# Nanobody variants against an Actinomycetes HMA domain-containing protein

Target, an HMA domain-containing protein from Actinomycetes: MSSTVTYTVSGMSCGHCEKAINGEVSGLPGVTAVASDAKAGTVTVTAESPLSDEQIAAAVDEAGYELVGRAA

Starting nanobody, numbered sequentially along its chain: QVQLVESGGGLVQAGGSLRLSCAASGFTSDDLVMHWYRQAPGKEREWVAAILTWKGTTHYADSVKGRFTISRDNAKNTVYLQMNSLKPEDTAVYYCNVNDVSYSYGTKNYWGQGTQVTVSS

Folding the sequences together gives this model.
Amino acid sequence: MSSTVTYTVSGMSCGHCEKAINGEVSGLPGVTAVASDAKAGTVTVTAESPLSDEQIAAAVDEAGYELVGRAA
Amino acid sequence: QVQLVESGGGLVQAGGSLRLSCAASGFTSDDLVMHWYRQAPGKEREWVAAILTWKGTTHYADSVKGRFTISRDNAKNTVYLQMNSLKPEDTAVYYCNVNDVSYSYGTKNYWGQGTQVTVSS
Repeated sequence: MSSTVTYTVSGMSCGHCEKAINGEVSGLPGVTAVASDAKAGTVTVTAESPLSDEQIAAAVDEAGYELVGRAA
Repeated sequence: QVQLVESGGGLVQAGGSLRLSCAASGFTSDDLVMHWYRQAPGKEREWVAAILTWKGTTHYADSVKGRFTISRDNAKNTVYLQMNSLKPEDTAVYYCNVNDVSYSYGTKNYWGQGTQVTVSS
């Protein structure tokens, strides 16, 4: 069973940050899809099992950005 | 056009080793996140390991850490899972999964057909 969660990320200003975030987040356990939108400042993550906000934050930090929290 | 073909599965005694391969073709970039998953009969699919091909960064599930090694052949689009010190609980169908992260807005995900690993006591 998959879960999809959207997060707000600070510091996203251009297309290359989308690719960097997609890459790092895709390496997390069970992630099957990542969609980053620099204009909205969001990252949407689909995984086969839920991930902790801390796991997402660490991957976003590795990409060079900062997780603000869950969107909505 | 995209194809993922797993191989290297088989029957092995506990304590033994196997090396799984995932041959990836039809990808136009080197920006791939490659995963191994496994699924034992009657259980949910379990994530095993990941490699970020452009960085070489690897991640492992706690249950396999120290025993399994994921790696990539730079000359081929092939990813390996070296499985050492195998236990009967490692018995499963092992699946290759690829996330193509070369796109700026979203990723594309692909699954292989699976290869059976059976570890006897």

All structures and binding effects described here were computed, not measured.

## 1. D31Q and N109R

With D31Q in CDR1 and N109R in CDR3, the nanobody was predicted to bind far more weakly. In the starting design, Asp31 had grazed the target's Lys19 and Asn109 had rested against its Thr32. The variant could not be placed reliably on the target, so neither replacement could be singled out.

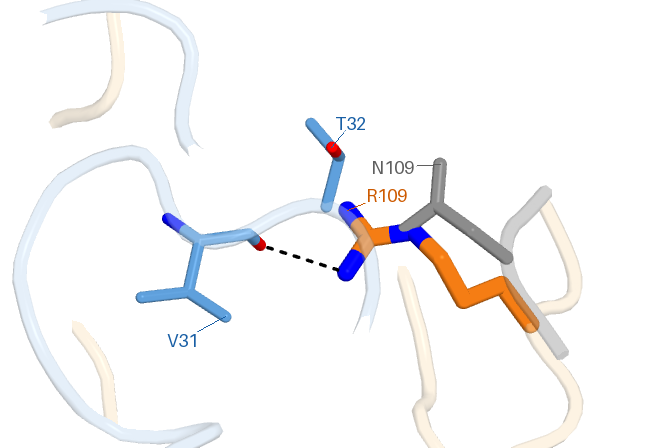
N109R beside target Val31 and Thr32, with the old side chain gray, the new one orange and the target's residues blue. Each close-up shows one of several predicted models, with close polar atoms joined by dashes; the discussion ignores those that don't recur across predictions.

## 2. G106S

The modelled interaction got stronger with G106S in CDR3. Glycine had only skimmed the target's Asn22, Val34 and Ala35, whereas serine settled against Ala35. Nearby, the binder's Val101 and Ser104 reached target Asn22 and Gly15, although His35 and Trp111 lost packing elsewhere. Replacing a flexible glycine may have steadied the loop. This variant became the parent.

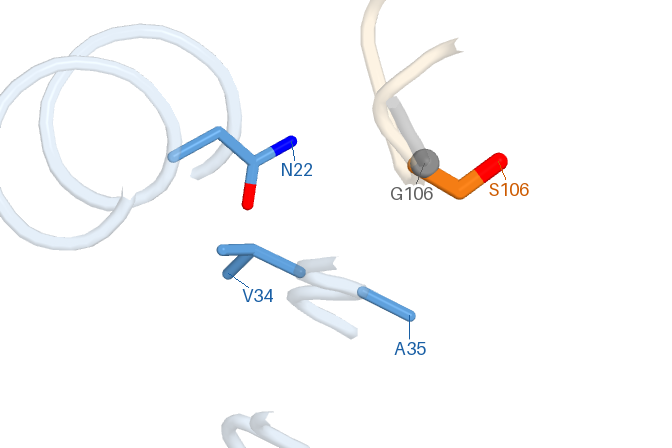
G106S with target Asn22, Val34 and Ala35.

## 3. L52S and Y103W

Combining L52S in CDR2 with Y103W in CDR3 underperformed in silico. Leu52 had lightly touched target Gly23, Glu24 and Gly27, and serine made no lasting contact. Trp103, like the tyrosine, only brushed target Lys19 and Asn22. The binder's Lys55 also lost its salt bridge to Glu24, perhaps because shrinking Leu52 loosened CDR2, though the replacements were not separated.

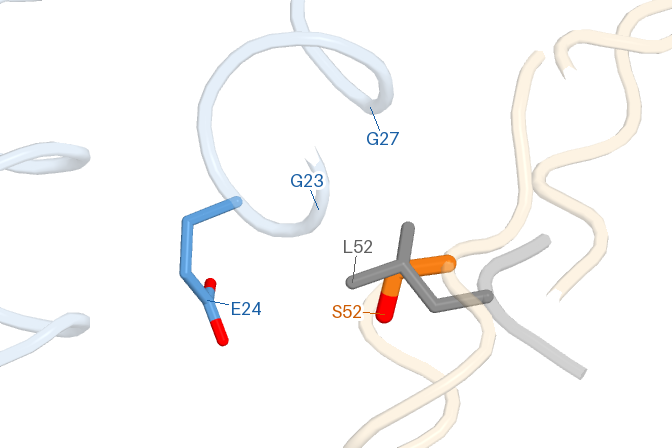
L52S with target Gly23, Glu24 and Gly27.

## 4. N99I

N99I, in CDR3, was expected to give a stronger binder. Asparagine had lain against target Ser26 and Thr32 and hydrogen-bonded to the Val31 backbone. Isoleucine kept the packing and gave up the bond, suggesting that a nonpolar fit mattered more here. The binder's Ser104 also reached target Lys19, while Asn109 lost a hydrogen bond to the Thr32 backbone. N99I was carried forward.

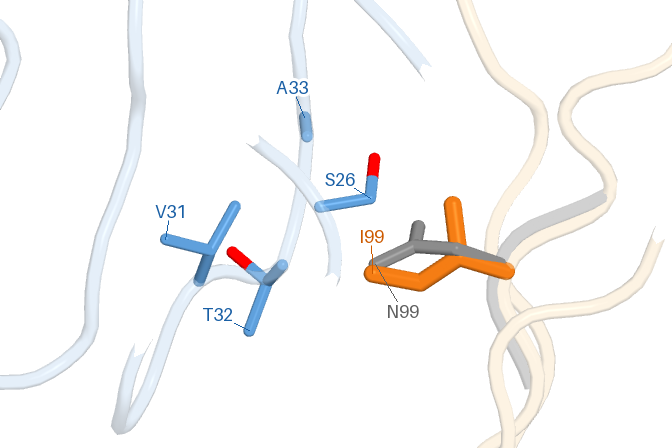
N99I with target Ser26, Val31, Thr32 and Ala33.

## 5. Y105W

The CDR3 replacement Y105W was predicted to be harmful. Tryptophan preserved the hydrogen bonds from this position's backbone to target Glu18, Asn22 and Ser36, but lost tyrosine's packing along Ala35, Ser36 and Asp37. The larger ring probably sat less well against that strand, and Tyr105 stayed.

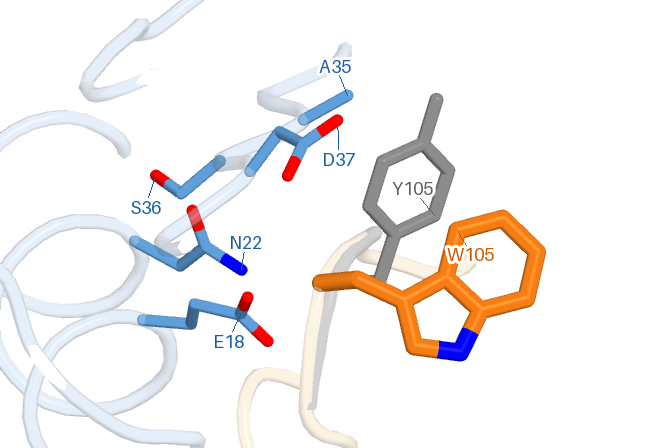
Y105W with target Glu18, Asn22, Ala35, Ser36 and Asp37.

## 6. S106N

S106N left the modelled interaction about the same, and the parent was kept. Asparagine gave up serine's close contact with target Ala35 and merely grazed Asn22, Val34 and Ala35. That contact alone therefore seemed unlikely to explain the earlier gain over glycine.

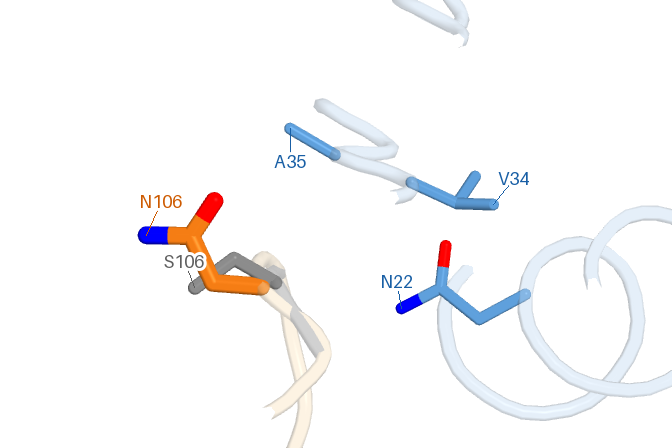
S106N with target Asn22, Val34 and Ala35.

## 7. S106M

S106M was predicted to be harmless, but no improvement. Methionine leaned on target Ala35 just as serine had, and its extra length found no new partner. The position appeared tolerant of both size and polarity. Serine remained.

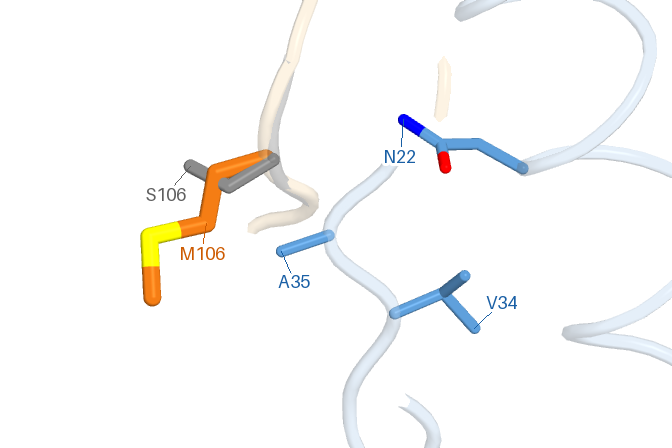
S106M with target Asn22, Val34 and Ala35.

## 8. I99K and S102F

A variant carrying I99K and S102F, both in CDR3, was expected to be a much weaker binder. In the parent, Ile99 lay against target Ser26 and Thr32, and the Ser102 backbone hydrogen-bonded to Lys19. No dependable binding position emerged for the variant. Burying lysine's charge was a plausible cost, but Phe102 may also have contributed.

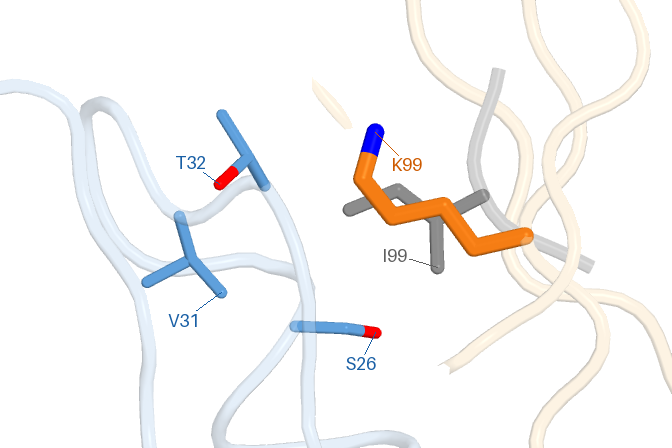
I99K with target Ser26, Val31 and Thr32.

## 9. I99Y

With I99Y alone, the modelled interaction got far weaker. The arrangement of the complex became too uncertain to read contacts from. The space that isoleucine occupied against target Ser26 and Thr32 was probably too tight for an aromatic ring.

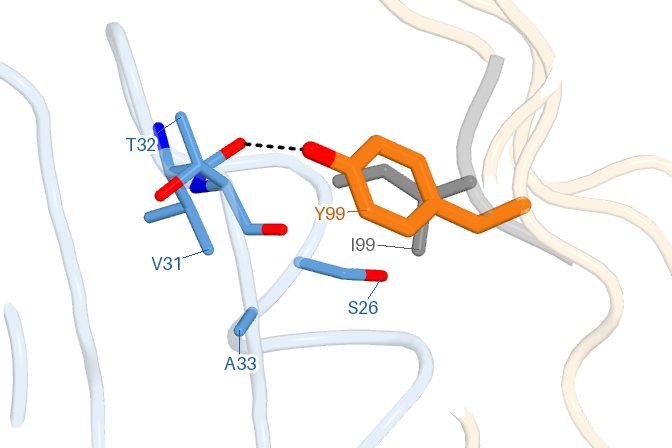
I99Y with target Ser26, Val31, Thr32 and Ala33.

## 10. I99T and S106A

Together, I99T and S106A were predicted to weaken binding. Thr99 lost isoleucine's contact with target Thr32 and scarcely reached Ser26, while Ala106 still met Ala35. Given the tolerance seen at position 106, the smaller, more polar threonine was the likelier cause, though it was not tried alone.

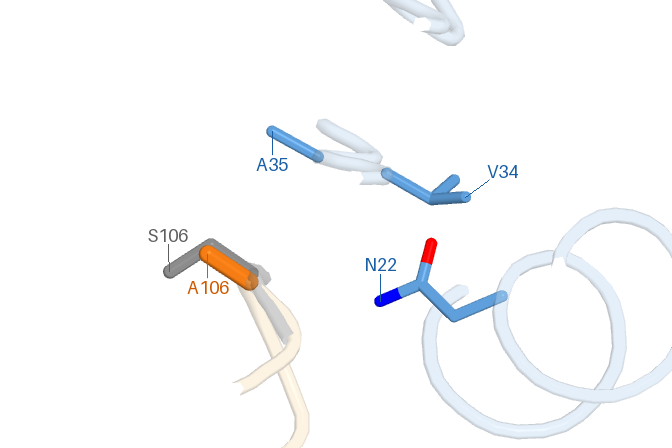
S106A with target Asn22, Val34 and Ala35.

## 11. N109S

N109S made no appreciable difference in silico. Asparagine had rested on target Thr32, and the shorter serine hardly reached it. That packing seemed to contribute little, and the parent stood.

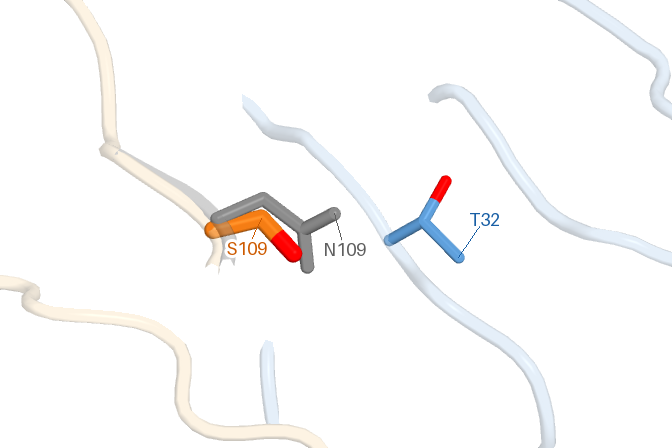
N109S with target Thr32.

## 12. I99F

The I99F variant was predicted to bind much more weakly. Phenylalanine touched more of the target, adding Val31 and Ala33 to Ser26 and Thr32. However, the binder's Tyr105 came off target Asp37, and Thr107 lost its packing against Val34. The ring may have wedged CDR3 away from the strand, consistent with the tyrosine result.

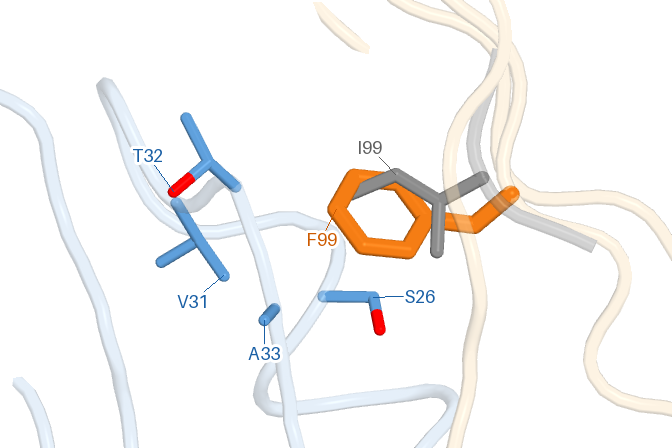
I99F with target Ser26, Val31, Thr32 and Ala33.

## 13. V33D

V33D, in CDR1, underperformed by a wide margin in silico. Valine had sat against Ser26 on the target's helix, and with aspartate no convincing complex formed. A carboxylate would probably be costly to bury there, particularly with the target's acidic Glu24 on the same helix.

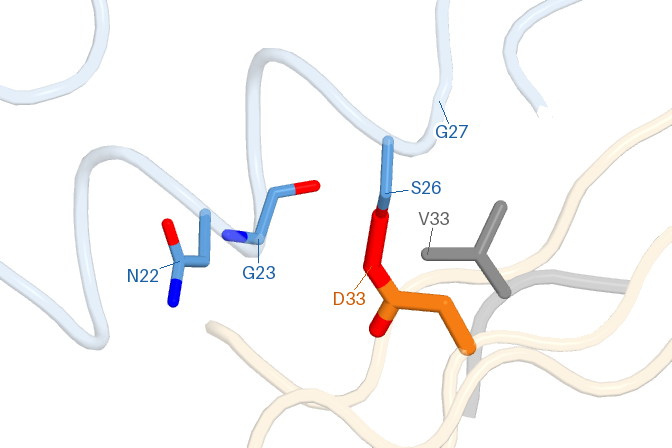
V33D with target Asn22, Gly23, Ser26 and Gly27.

## 14. I99V

Trimming the side chain with I99V was predicted to be harmful. Valine met the same target residues, Ser26 and Thr32, so the contacts alone did not explain the loss. Being one carbon smaller, it presumably filled the space less completely. Ile99 stayed.

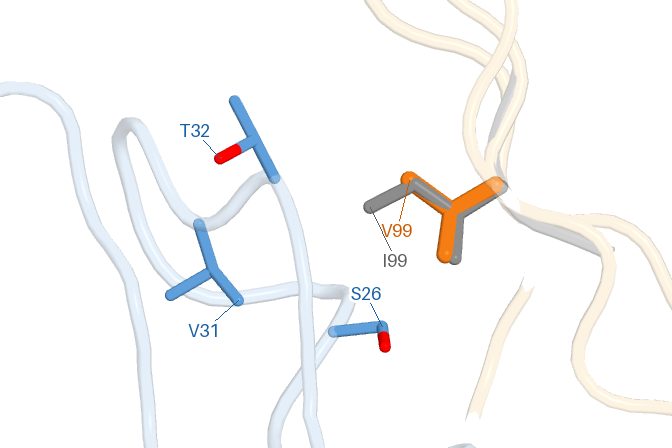
I99V with target Ser26, Val31 and Thr32.

## 15. T53V and N109T

Pairing T53V in CDR2 with N109T in CDR3 outperformed the parent in silico. Position 53 had no stable target contact before or after, while Thr109 exchanged asparagine's packing against target Thr32 for a hydrogen bond to its backbone. The target's Lys19 changed partners, leaving the binder's Ser102 and Ser104 for a salt bridge with Asp31. Thr109 offered the more direct explanation, but an indirect effect of Val53 remained possible. Both were carried forward.

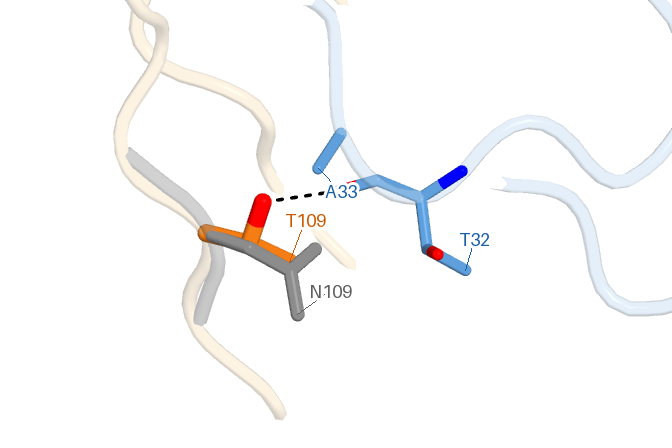
N109T with target Thr32 and Ala33.

## 16. L52I and K108P

L52I in CDR2 with K108P in CDR3 was expected to make a far weaker binder. In this parent, Leu52 lay against target Glu24. Isoleucine shifted to Gly27, from which the binder's His35 and His59 lost contact. Neither residue at 108 held a target contact, but proline could have distorted the backbone beside Thr107, which pairs with the target's strand. Either replacement could have been responsible.

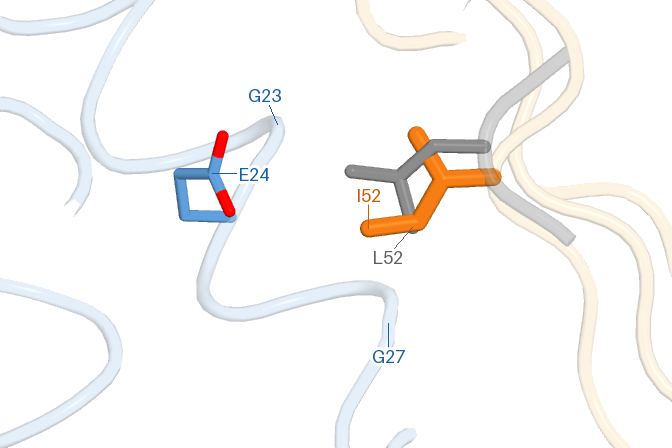
L52I with target Gly23, Glu24 and Gly27.

## 17. H35M and K55R

The modelled interaction weakened sharply with H35M in CDR1 and K55R in CDR2. Arg55 retained lysine's salt bridges to target Glu24 and Glu62. Met35, however, lost histidine's hydrogen bond to the Ser26 backbone and its packing against Gly27, only skimming Ser26 and Val31. This pointed to the loss of histidine, without isolating it.

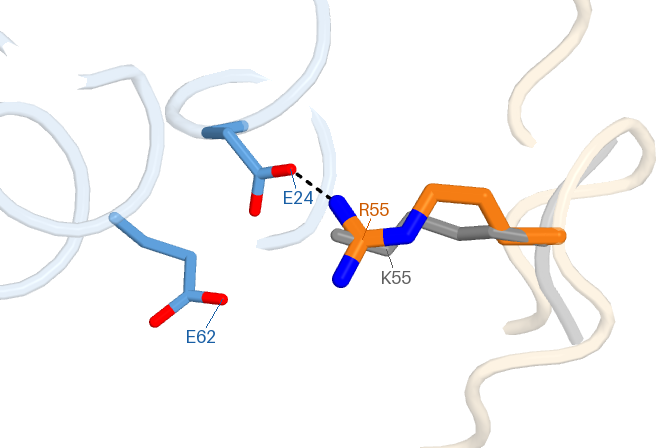
K55R with target Glu24 and Glu62.

## 18. Y105H

Y105H was predicted to bind about as tightly as the parent. Histidine kept tyrosine's backbone hydrogen bonds and its contact with target Asp37, and its side chain added packing and a hydrogen bond to Glu18. Lost packing by the binder's His59, Val101 and Ser106 may have offset those gains. Tyr105 was retained.

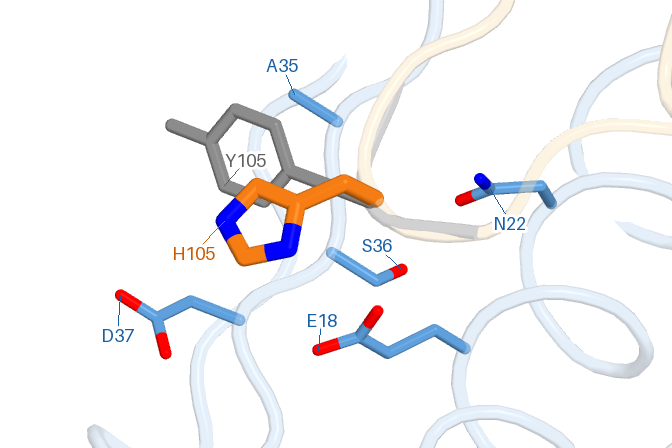
Y105H with target Glu18, Asn22, Ala35, Ser36 and Asp37.

## The best design

The best design came from variant 15 and carried T53V, N99I, G106S and N109T. It had a confidently modelled interface and was predicted to bind far more tightly than the starting nanobody.

Final sequence: QVQLVESGGGLVQAGGSLRLSCAASGFTSDDLVMHWYRQAPGKEREWVAAILVWKGTTHYADSVKGRFTISRDNAKNTVYLQMNSLKPEDTAVYYCNVIDVSYSYSTKTYWGQGTQVTVSS

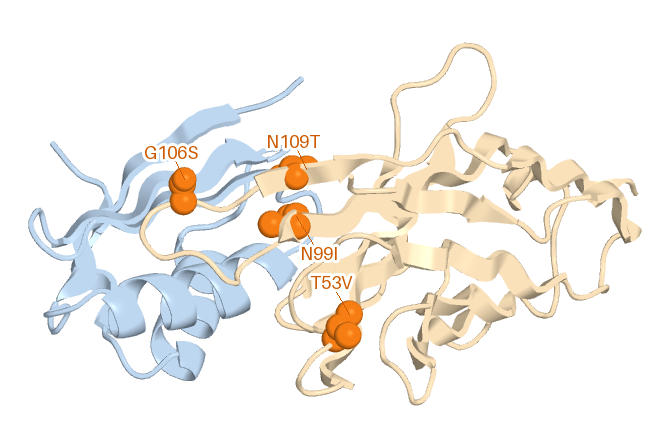
The final complex, with the target pale blue, the binder pale orange and side chains that differ from the start as orange spheres.

## What the target wants from a binder

The predictions favored a close fit around the target's Ser26 and Thr32. Binder position 99 did best with isoleucine, ahead of asparagine and valine and far ahead of phenylalanine and tyrosine. Beside Ser26, they favored nonpolar Val33 over aspartate, and probably His35 for its hydrogen bond to the target backbone.

Along the target's strand, the favored CDR3 made backbone hydrogen bonds from Tyr105 to Ser36 and from Thr107 to Val34, with Thr109 bonding to the Thr32 backbone. Position 105 accepted tyrosine or histidine better than tryptophan. At 106, serine improved on glycine, and asparagine and methionine did about as well as serine.

The best model also paired charges: binder Asp31 with target Lys19, Lys55 with Glu24 and Glu62, and Arg45 with Glu48. Framework Tyr37 and Trp47 covered the target's loop at Pro29 and Gly30, although neither they nor Arg45 were varied.

Above all, the predictions argued against aromatic bulk at 99 and an acid at 33. With less certainty, because they came only in pairs, they also disfavored lysine at 99, arginine at 109, proline at 108, and replacing Leu52 or His35.